Nanobody variants against a Rieske domain-containing protein

Target, a Rieske domain-containing protein from unclassified candidate division NC10: MARLVKVGDINELTPGQGKLVQVDGQDIALFNVNGTYYAMGAVCPHEEGPLHEGEVDGDTIICPWHSYDFNVKTGECSVDSELRVTTYVVKTEGKDLLIEVA

Starting nanobody binder, numbered sequentially along its chain: QLQLVESGGGLVQPGGSLRLSCEASGFTISIRDMGWYRQAPGKQRELVAYIDTDGDTDYADSVKGRFTISRDNAKNTVYLQMNSLRPEDTAIYYCAKVVWLGGEEGNAYWGKGTPVTVSS

Predicted structure:
């Protein structure tokens, strides 16, 4: 059964900004992409770069270490089909940002 | 959704010129390494030219002095100006978004390609 975990406030995350949160011992990156919020695993699967520090470019996050990019909706890397990050459903409840986890 | 659309290929006589264009959508070319590759029949795909995020360029030895890569960031478009074309330049030319790993050739996202034929 999925559950919702509060991870922040919409005012803490402006468009183009990423933020690191932890849920159940997992590092998760939150992003504000043009007013829509997305969440994905924060650890780049290539060599563990910090995706929450990555540049937002359209629907992609560019890892700051080696520039692999990952789609915020699917978690897929455009240049390496074997690389993927987990994505999470983000919901808002008033000003609260929540992530749906298992 | 990421997309690269090449155009400008065709049939040209030896010594002629062509300008290839590659319009990108779904990502911003100015913050990515971009390149042109080509693949002739029966050959492996090879890097022809690239342009990095700082605008620095490099070329394969076989095309230096004849080909020029450039970009127009406002149009999100990469170009390959090909001058003094030779029959051995006949190939399908592909635009690519490239990831380089410490100076090593890395992975790429490819366009569909545009065919170039150089024959008399």
């Amino acid at each position: 059964m999925a559950r919702l975990v509060k991870v922040g406030d919409i005012n803490e995350l402006t468009p183009g900004q990423g933020k690191l949160v932890q849920v159940d011992g997992q590092d998760i990156a939150l992003f504000n992409v043009n007013g829509t919020y997305y969440a994905m695993g924060a650890v780049c699967p290539h060599e563990e770069g910090p995706l929450h520090e990555g540049e937002v470019d359209g629907d992609t996050i560019i890892c700051p270490w080696h520039s692999y990019d990952f789609n915020v909706k699917t978690g897929e890397c455009s240049v390496d089909s074997e690389l993927r990050v987990t994505t999470y459903v983000v919901k808002t409840e008033g000003k609260d940002l929540l992530i749906e986890v298992a | 959704q990421l997309q690269l659309v090449e155009s400008g290929g065709g049939l040209v006589q030896p010594g002629g010129s062509l300008r290839l264009s590659c319009e990108a959508s779904g990502f911003t070319i100015s913050i990515r390494d971009m390149g042109w590759y080509r693949q002739a029949p029966g050959k492996q795909r090879e890097l022809v030219a690239y342009i990095d995020t700082d605008g620095d360029t490099d070329y394969a030895d076989s095309v230096k002095g004849r080909f020029t890569i450039s970009r127009d960031n406002a149009k999100n478009t990469v170009y390959l100006q090909m001058n003094s074309l030779r029959p051995e330049d006949t190939a399908i030319y592909y635009c690519a978004k490239v990831v380089w790993l410490g100076g090593e050739e890395g992975n790429a996202y490819w366009g569909k390609g545009t065919p170039v034929t150089v024959s008399s």

All structures and binding changes here are predictions from a computational model, not measurements.

Trial 1. The starting design is the first reference for comparison. Its I31, in the CDR1 loop, rests against the target's strand residues E55, D57 and I62. Would I to N at position 31 disrupt binding to the target? Result: Yes, predicted binding is severely disrupted, and I31 stays. The variant cannot be placed reliably on the target, so its contacts are unknown. A short polar amide is probably a poor substitute for a hydrocarbon side chain covering the target's I62.

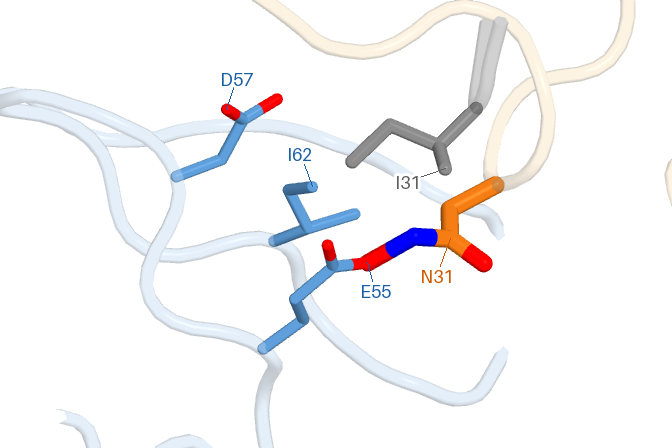
I to N at position 31 beside target E55, D57 and I62, with the old side chain gray, the new one orange and target residues blue. These views use one predicted model apiece and draw its polar contacts as dashes; the text follows the consensus of the predictions, so the two can differ.

Trial 2. In CDR3, the binder's L101 lies against the rings of target H66 and Y68. Is L to E at position 101 likely to make the binder stickier toward the target? Result: No, it is predicted to be less sticky, and the reference stands. No dependable structure of the complex emerges. Glutamate may give up leucine's nonpolar contact without placing its charged tip anywhere useful.

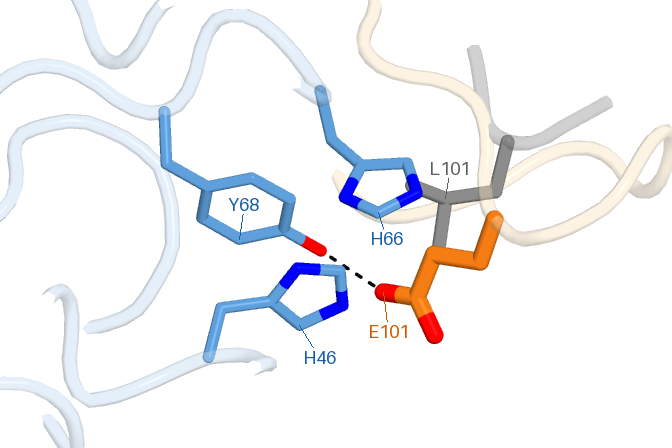
L to E at position 101, shown with target H46, H66 and Y68.

Trial 3. The binder's D33 belongs to CDR1 and has no consistent contact with the target. Might the variant with D to L at position 33 be expected to bind more poorly? Result: No; it is predicted to bind better and becomes the reference. L33 has no regular partner on the target either, and the hydrogen bond from binder N107 to target Y68 is lost, so the contacts do not explain the gain. Removing a negative charge near an acidic target surface could help, as could a change in how the binder's own loops settle.

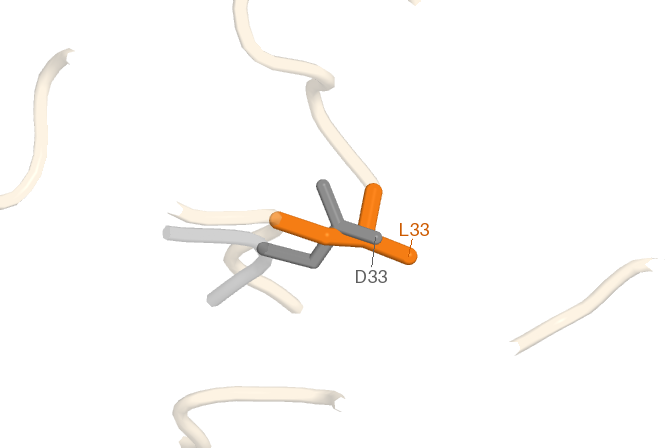
D to L at position 33, with no target residue near enough to be drawn.

Trial 4. F27, in the binder's CDR1, only grazes target D57. Would F to H at position 27 disrupt binding? Result: Yes, modelled binding falls sharply, and the edit is dropped. The variant has no trustworthy placement on the target. Such a faint contact hardly accounts for the loss, but phenylalanine here often tucks into a nanobody's own fold, and the smaller, more polar histidine may support CDR1 less well.

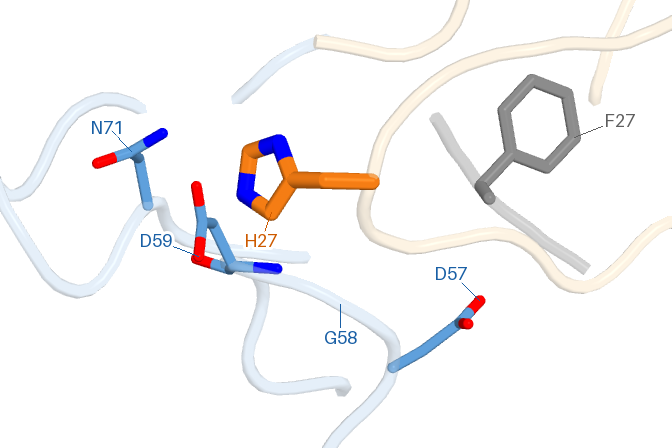
F to H at position 27, with the variant laid onto the reference pose near target D57, G58, D59 and N71.

Trial 5. Tyrosine keeps the ring of the binder's F27, which just brushes target D57, and adds a hydroxyl. Is F to Y at position 27 likely to make the binder stickier? Result: No, it is computed to be far less sticky, so F27 remains. The bound arrangement is again uncertain. Taken with histidine, this suggests that being aromatic is not enough and that the position suits a wholly nonpolar ring.

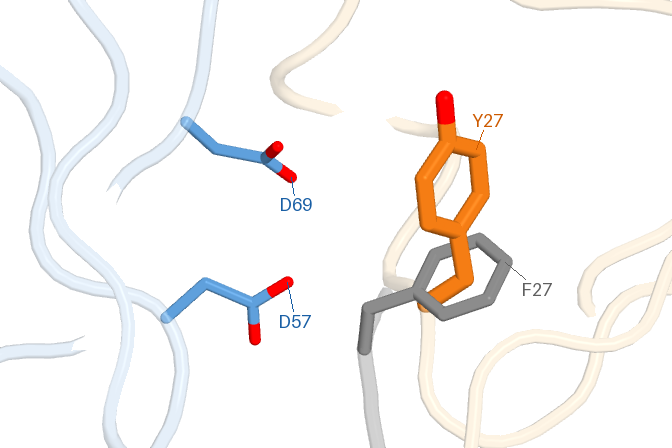
F to Y at position 27, shown with target D57 and D69.

Trial 6. The binder's V99, in CDR3, nestles against Y68 on a target strand and V79 on a target loop. Might V to A at position 99 be expected to weaken binding? Result: Yes, much poorer binding is expected, and valine is retained. The model cannot settle on a complex. Alanine lacks both of valine's branching methyl groups and probably leaves this hydrophobic patch underfilled.

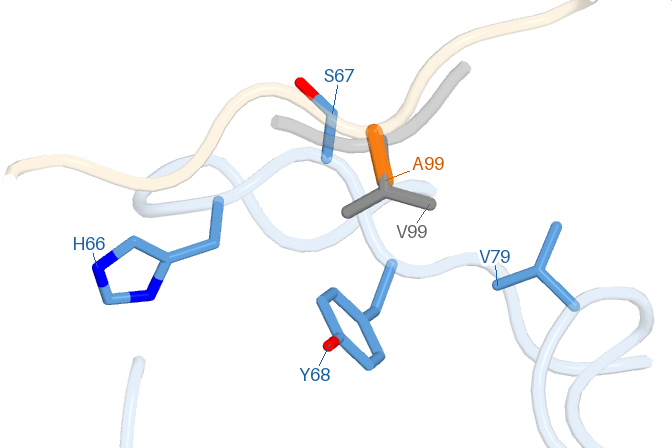
V to A at position 99 among target H66, S67, Y68 and V79.

Trial 7. Farther along the binder's CDR3, A108 makes only glancing contact with target V79. Would A to V at position 108 disrupt binding to the target? Result: Yes, a large loss of binding is predicted, and the reference keeps A108. There is no reliable picture of the new contacts. Although a larger nonpolar group might seem a good match for the target's valine, a branched side chain may crowd its neighbours or distort CDR3.

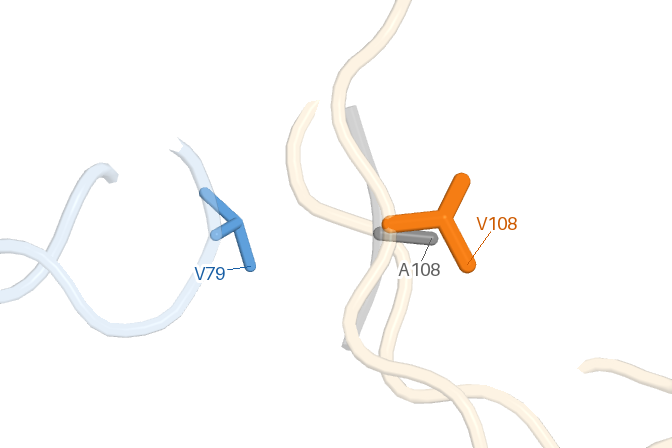
A to V at position 108 next to target V79.

Trial 8. The binder's I31 touches acidic E55 and D57 on the target, along with nonpolar I62. Is I to R at position 31 likely to make the binder stickier? Result: No, the prediction is a less sticky binder, and I31 is kept. R31 lies along target E55 and D57, forms a salt bridge with E55 and hydrogen bonds to the backbone of V56, but it does not touch I62. Elsewhere, binder N107 regains its hydrogen bond to target Y68, while binder Y109 loses contact with target S78. The new polar bonds, which must compete with water, apparently do not repay the lost packing.

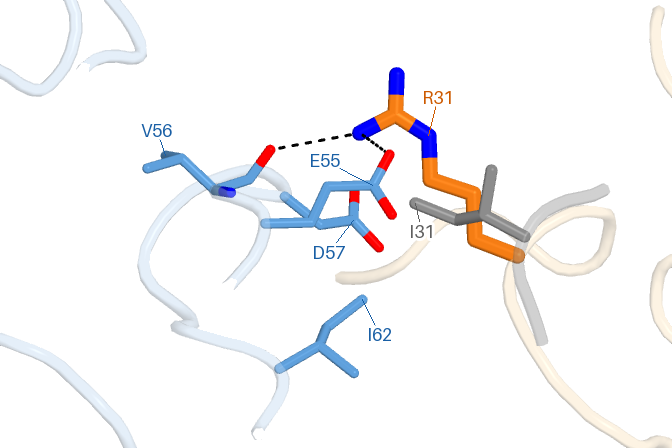
I to R at position 31, shown with target E55, V56, D57 and I62.

Trial 9. Isoleucine is one carbon larger than the binder's V99, which sits against target Y68 and V79. Might the variant with V to I at position 99 be expected to bind more poorly? Result: Yes, poorer binding is expected, and the reference is unchanged. I99 keeps those contacts and also reaches target S67, so touching more of the target need not be an advantage. With alanine also disfavored, the likely explanation is a space that closely matches valine's size.

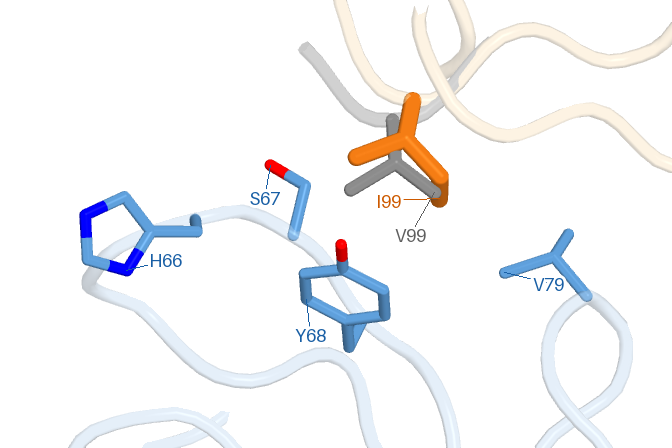
V to I at position 99 among target H66, S67, Y68 and V79.

Trial 10. In CDR1, the binder's T28 hydrogen bonds to target D57 through both its backbone and its side chain. Would T to N at position 28 disrupt binding? Result: Yes, computed binding is badly disrupted, and T28 stays. The variant's position on the target is unresolved. Asparagine can also donate hydrogen bonds, but its donor lies farther from the backbone than threonine's hydroxyl, which may prevent backbone and side chain from holding the same carboxylate together.

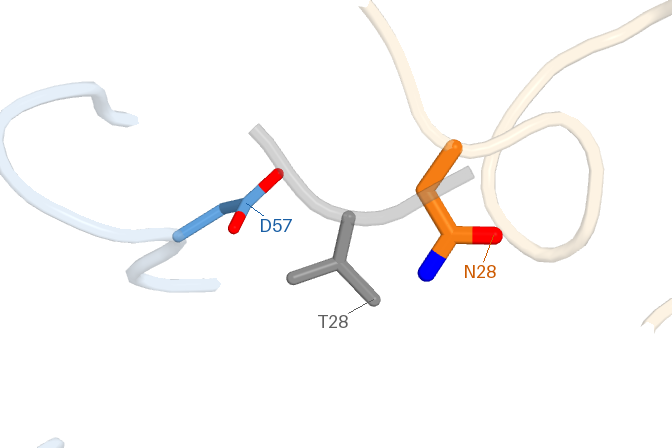
T to N at position 28 beside target D57.

Trial 11. K97, at the base of the binder's CDR3, forms a salt bridge with target D69 and a hydrogen bond with target S78. Is K to Q at position 97 likely to make the binder stickier toward the target? Result: No, it is predicted to be much less sticky, and lysine remains. No convincing complex is available to inspect. Glutamine is polar but shorter and neutral, so the loss suggests that lysine's positive charge, its reach or both matter here.

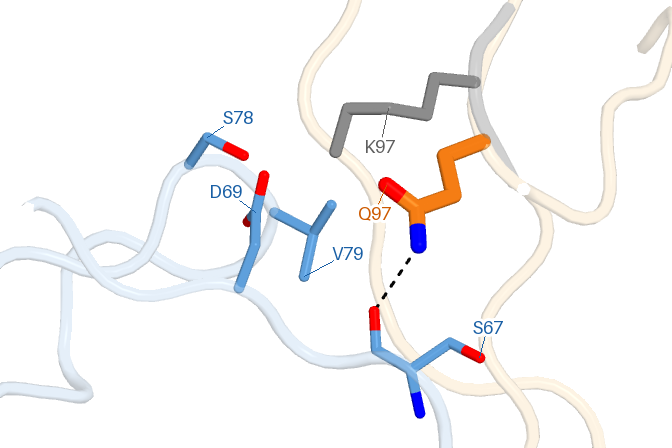
K to Q at position 97, shown with target S67, D69, S78 and V79.

Trial 12. From CDR1, the binder's R32 makes salt bridges with target D57 and D69, hydrogen bonds to T60 and leans on I62. Might R to Y at position 32 be expected to weaken binding? Result: Yes, far poorer binding is expected, and the edit is set aside. The model gives no credible bound structure. Arginine's broad, positively charged tip can link acidic groups across the target's strands, a role that a neutral tyrosine ring is unlikely to fill.

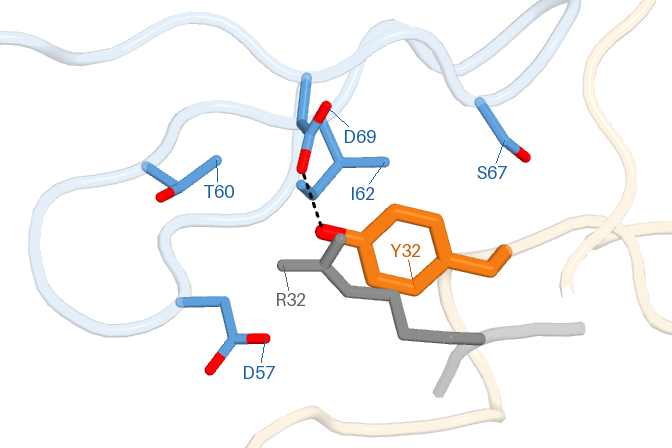
R to Y at position 32 among target D57, T60, I62, S67 and D69.

Trial 13. In the reference, the binder's CDR3 residue W100 rests on H66 in a target loop. Would W to D at position 100 disrupt binding to the target? Result: No, it enhances predicted binding, and the variant, carrying both L33 and D100, becomes the reference. D100 makes no persistent contact with the target in this design, so the contacts leave the improvement unexplained. Perhaps the bulky tryptophan constrains CDR3, whereas a small, readily solvated aspartate lets the loop sit more comfortably.

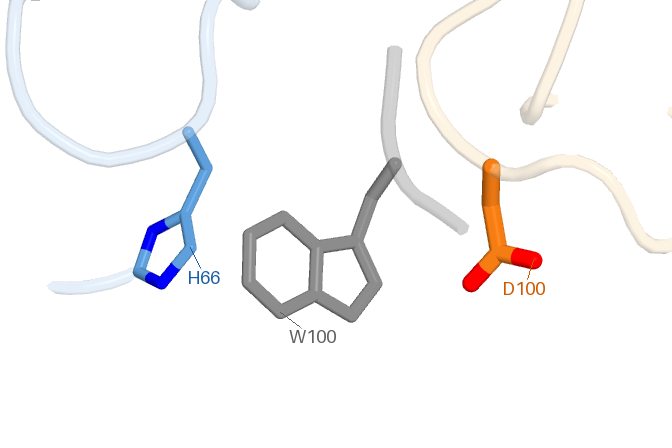
W to D at position 100 near target H66.

Trial 14. Y109, at the end of the binder's CDR3, lies against the target's loop residue S78. Is Y to I at position 109 likely to make the binder stickier? Result: No, it is modelled as far less sticky, and Y109 is retained. The complex is too uncertain to show what isoleucine touches. A flat ring may cover the target loop, or brace the base of CDR3, in a way that a shorter, branched side chain cannot.

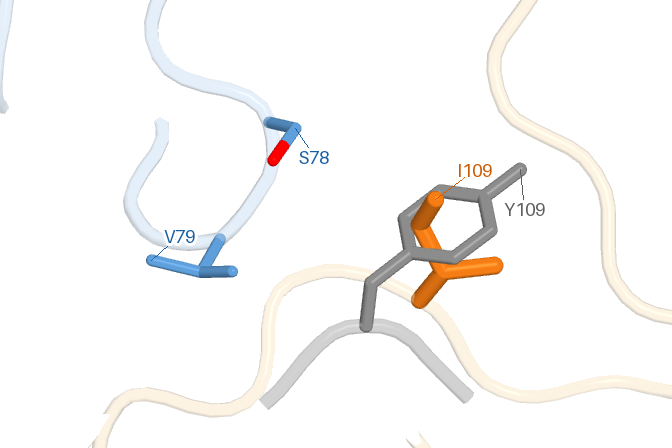
Y to I at position 109, with the variant laid onto the reference pose beside target S78 and V79.

Trial 15. The binder's L101 touches target H66 and Y68 in the starting design but has no lasting target contact in the current reference. Might the variant with L to D at position 101 be expected to bind more poorly? Result: No; it is expected to bind better and becomes the reference, with L33 and D100 carried along. D101 sits against target Y68 and hydrogen bonds to it. Binder D100 now lies against target H66, their backbones joined by a hydrogen bond, and binder R32 adds packing against target D57. The short aspartate plausibly helps seat CDR3 on the target. Glutamate's poorer showing in trial 2 may reflect its extra length, but that variant also lacks L33 and D100, so side chain and context cannot be separated.

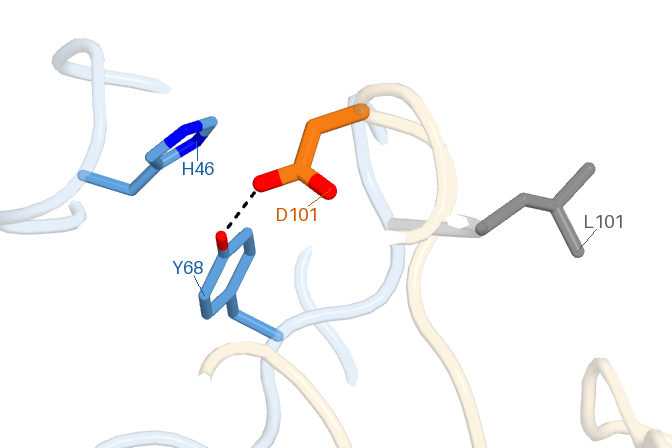
L to D at position 101, with the previous binder laid onto the new pose near target H46 and Y68.

Trial 16. The binder's I31 still contacts target E55, D57 and I62. Would I to Q at position 31 disrupt binding? Result: Yes, predicted binding weakens, and the reference holds. Q31 hydrogen bonds to target E55 and touches D57 but misses I62, and binder R32 loses its packing against D57. Asparagine, arginine and glutamine all fall short here, which suggests that nonpolar contact around the target's I62 is worth more than polar bonds to the nearby acids.

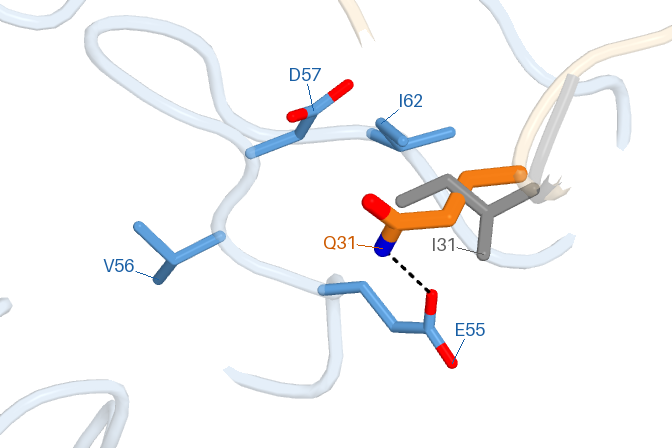
I to Q at position 31, shown with target E55, V56, D57 and I62.

The best design overall is the one from trial 15, which combines D to L at position 33, W to D at position 100 and L to D at position 101. It is predicted to bind far better than the starting design, though confidence in its modelled interface is only moderate.

Final sequence: QLQLVESGGGLVQPGGSLRLSCEASGFTISIRLMGWYRQAPGKQRELVAYIDTDGDTDYADSVKGRFTISRDNAKNTVYLQMNSLRPEDTAIYYCAKVVDDGGEEGNAYWGKGTPVTVSS

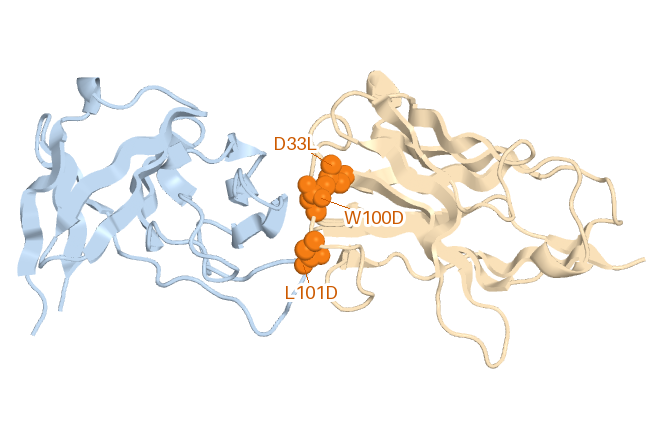
The whole final complex, with the target pale blue, the binder pale orange and the edited side chains L33, D100 and D101 as orange spheres.

Against this target, the predictions favor a binder that meets the acidic strand residues with precisely placed partners: arginine at 32 spanning target D57 and D69, lysine at 97 reaching D69 and S78, and threonine at 28 holding D57. Beside these, they favor close-fitting packing from isoleucine at 31 on target I62, valine at 99 on Y68 and V79, and tyrosine at 109 on S78. Near target H66 and Y68, they prefer short aspartates at binder positions 100 and 101 to large hydrophobic residues, at least alongside leucine at 33, whose benefit seems indirect. Binder N107 also hydrogen bonds to target Y68 in the final model, though no trial tests its importance.

The predictions argue against neutral replacements for the binder's R32 and K97, polar or charged side chains at 31, a longer side chain at 28, a size change either way at 99, and loss of the ring at 109. They also favor keeping phenylalanine at 27 and alanine at 108, which scarcely meet the target but may shape the loops that do.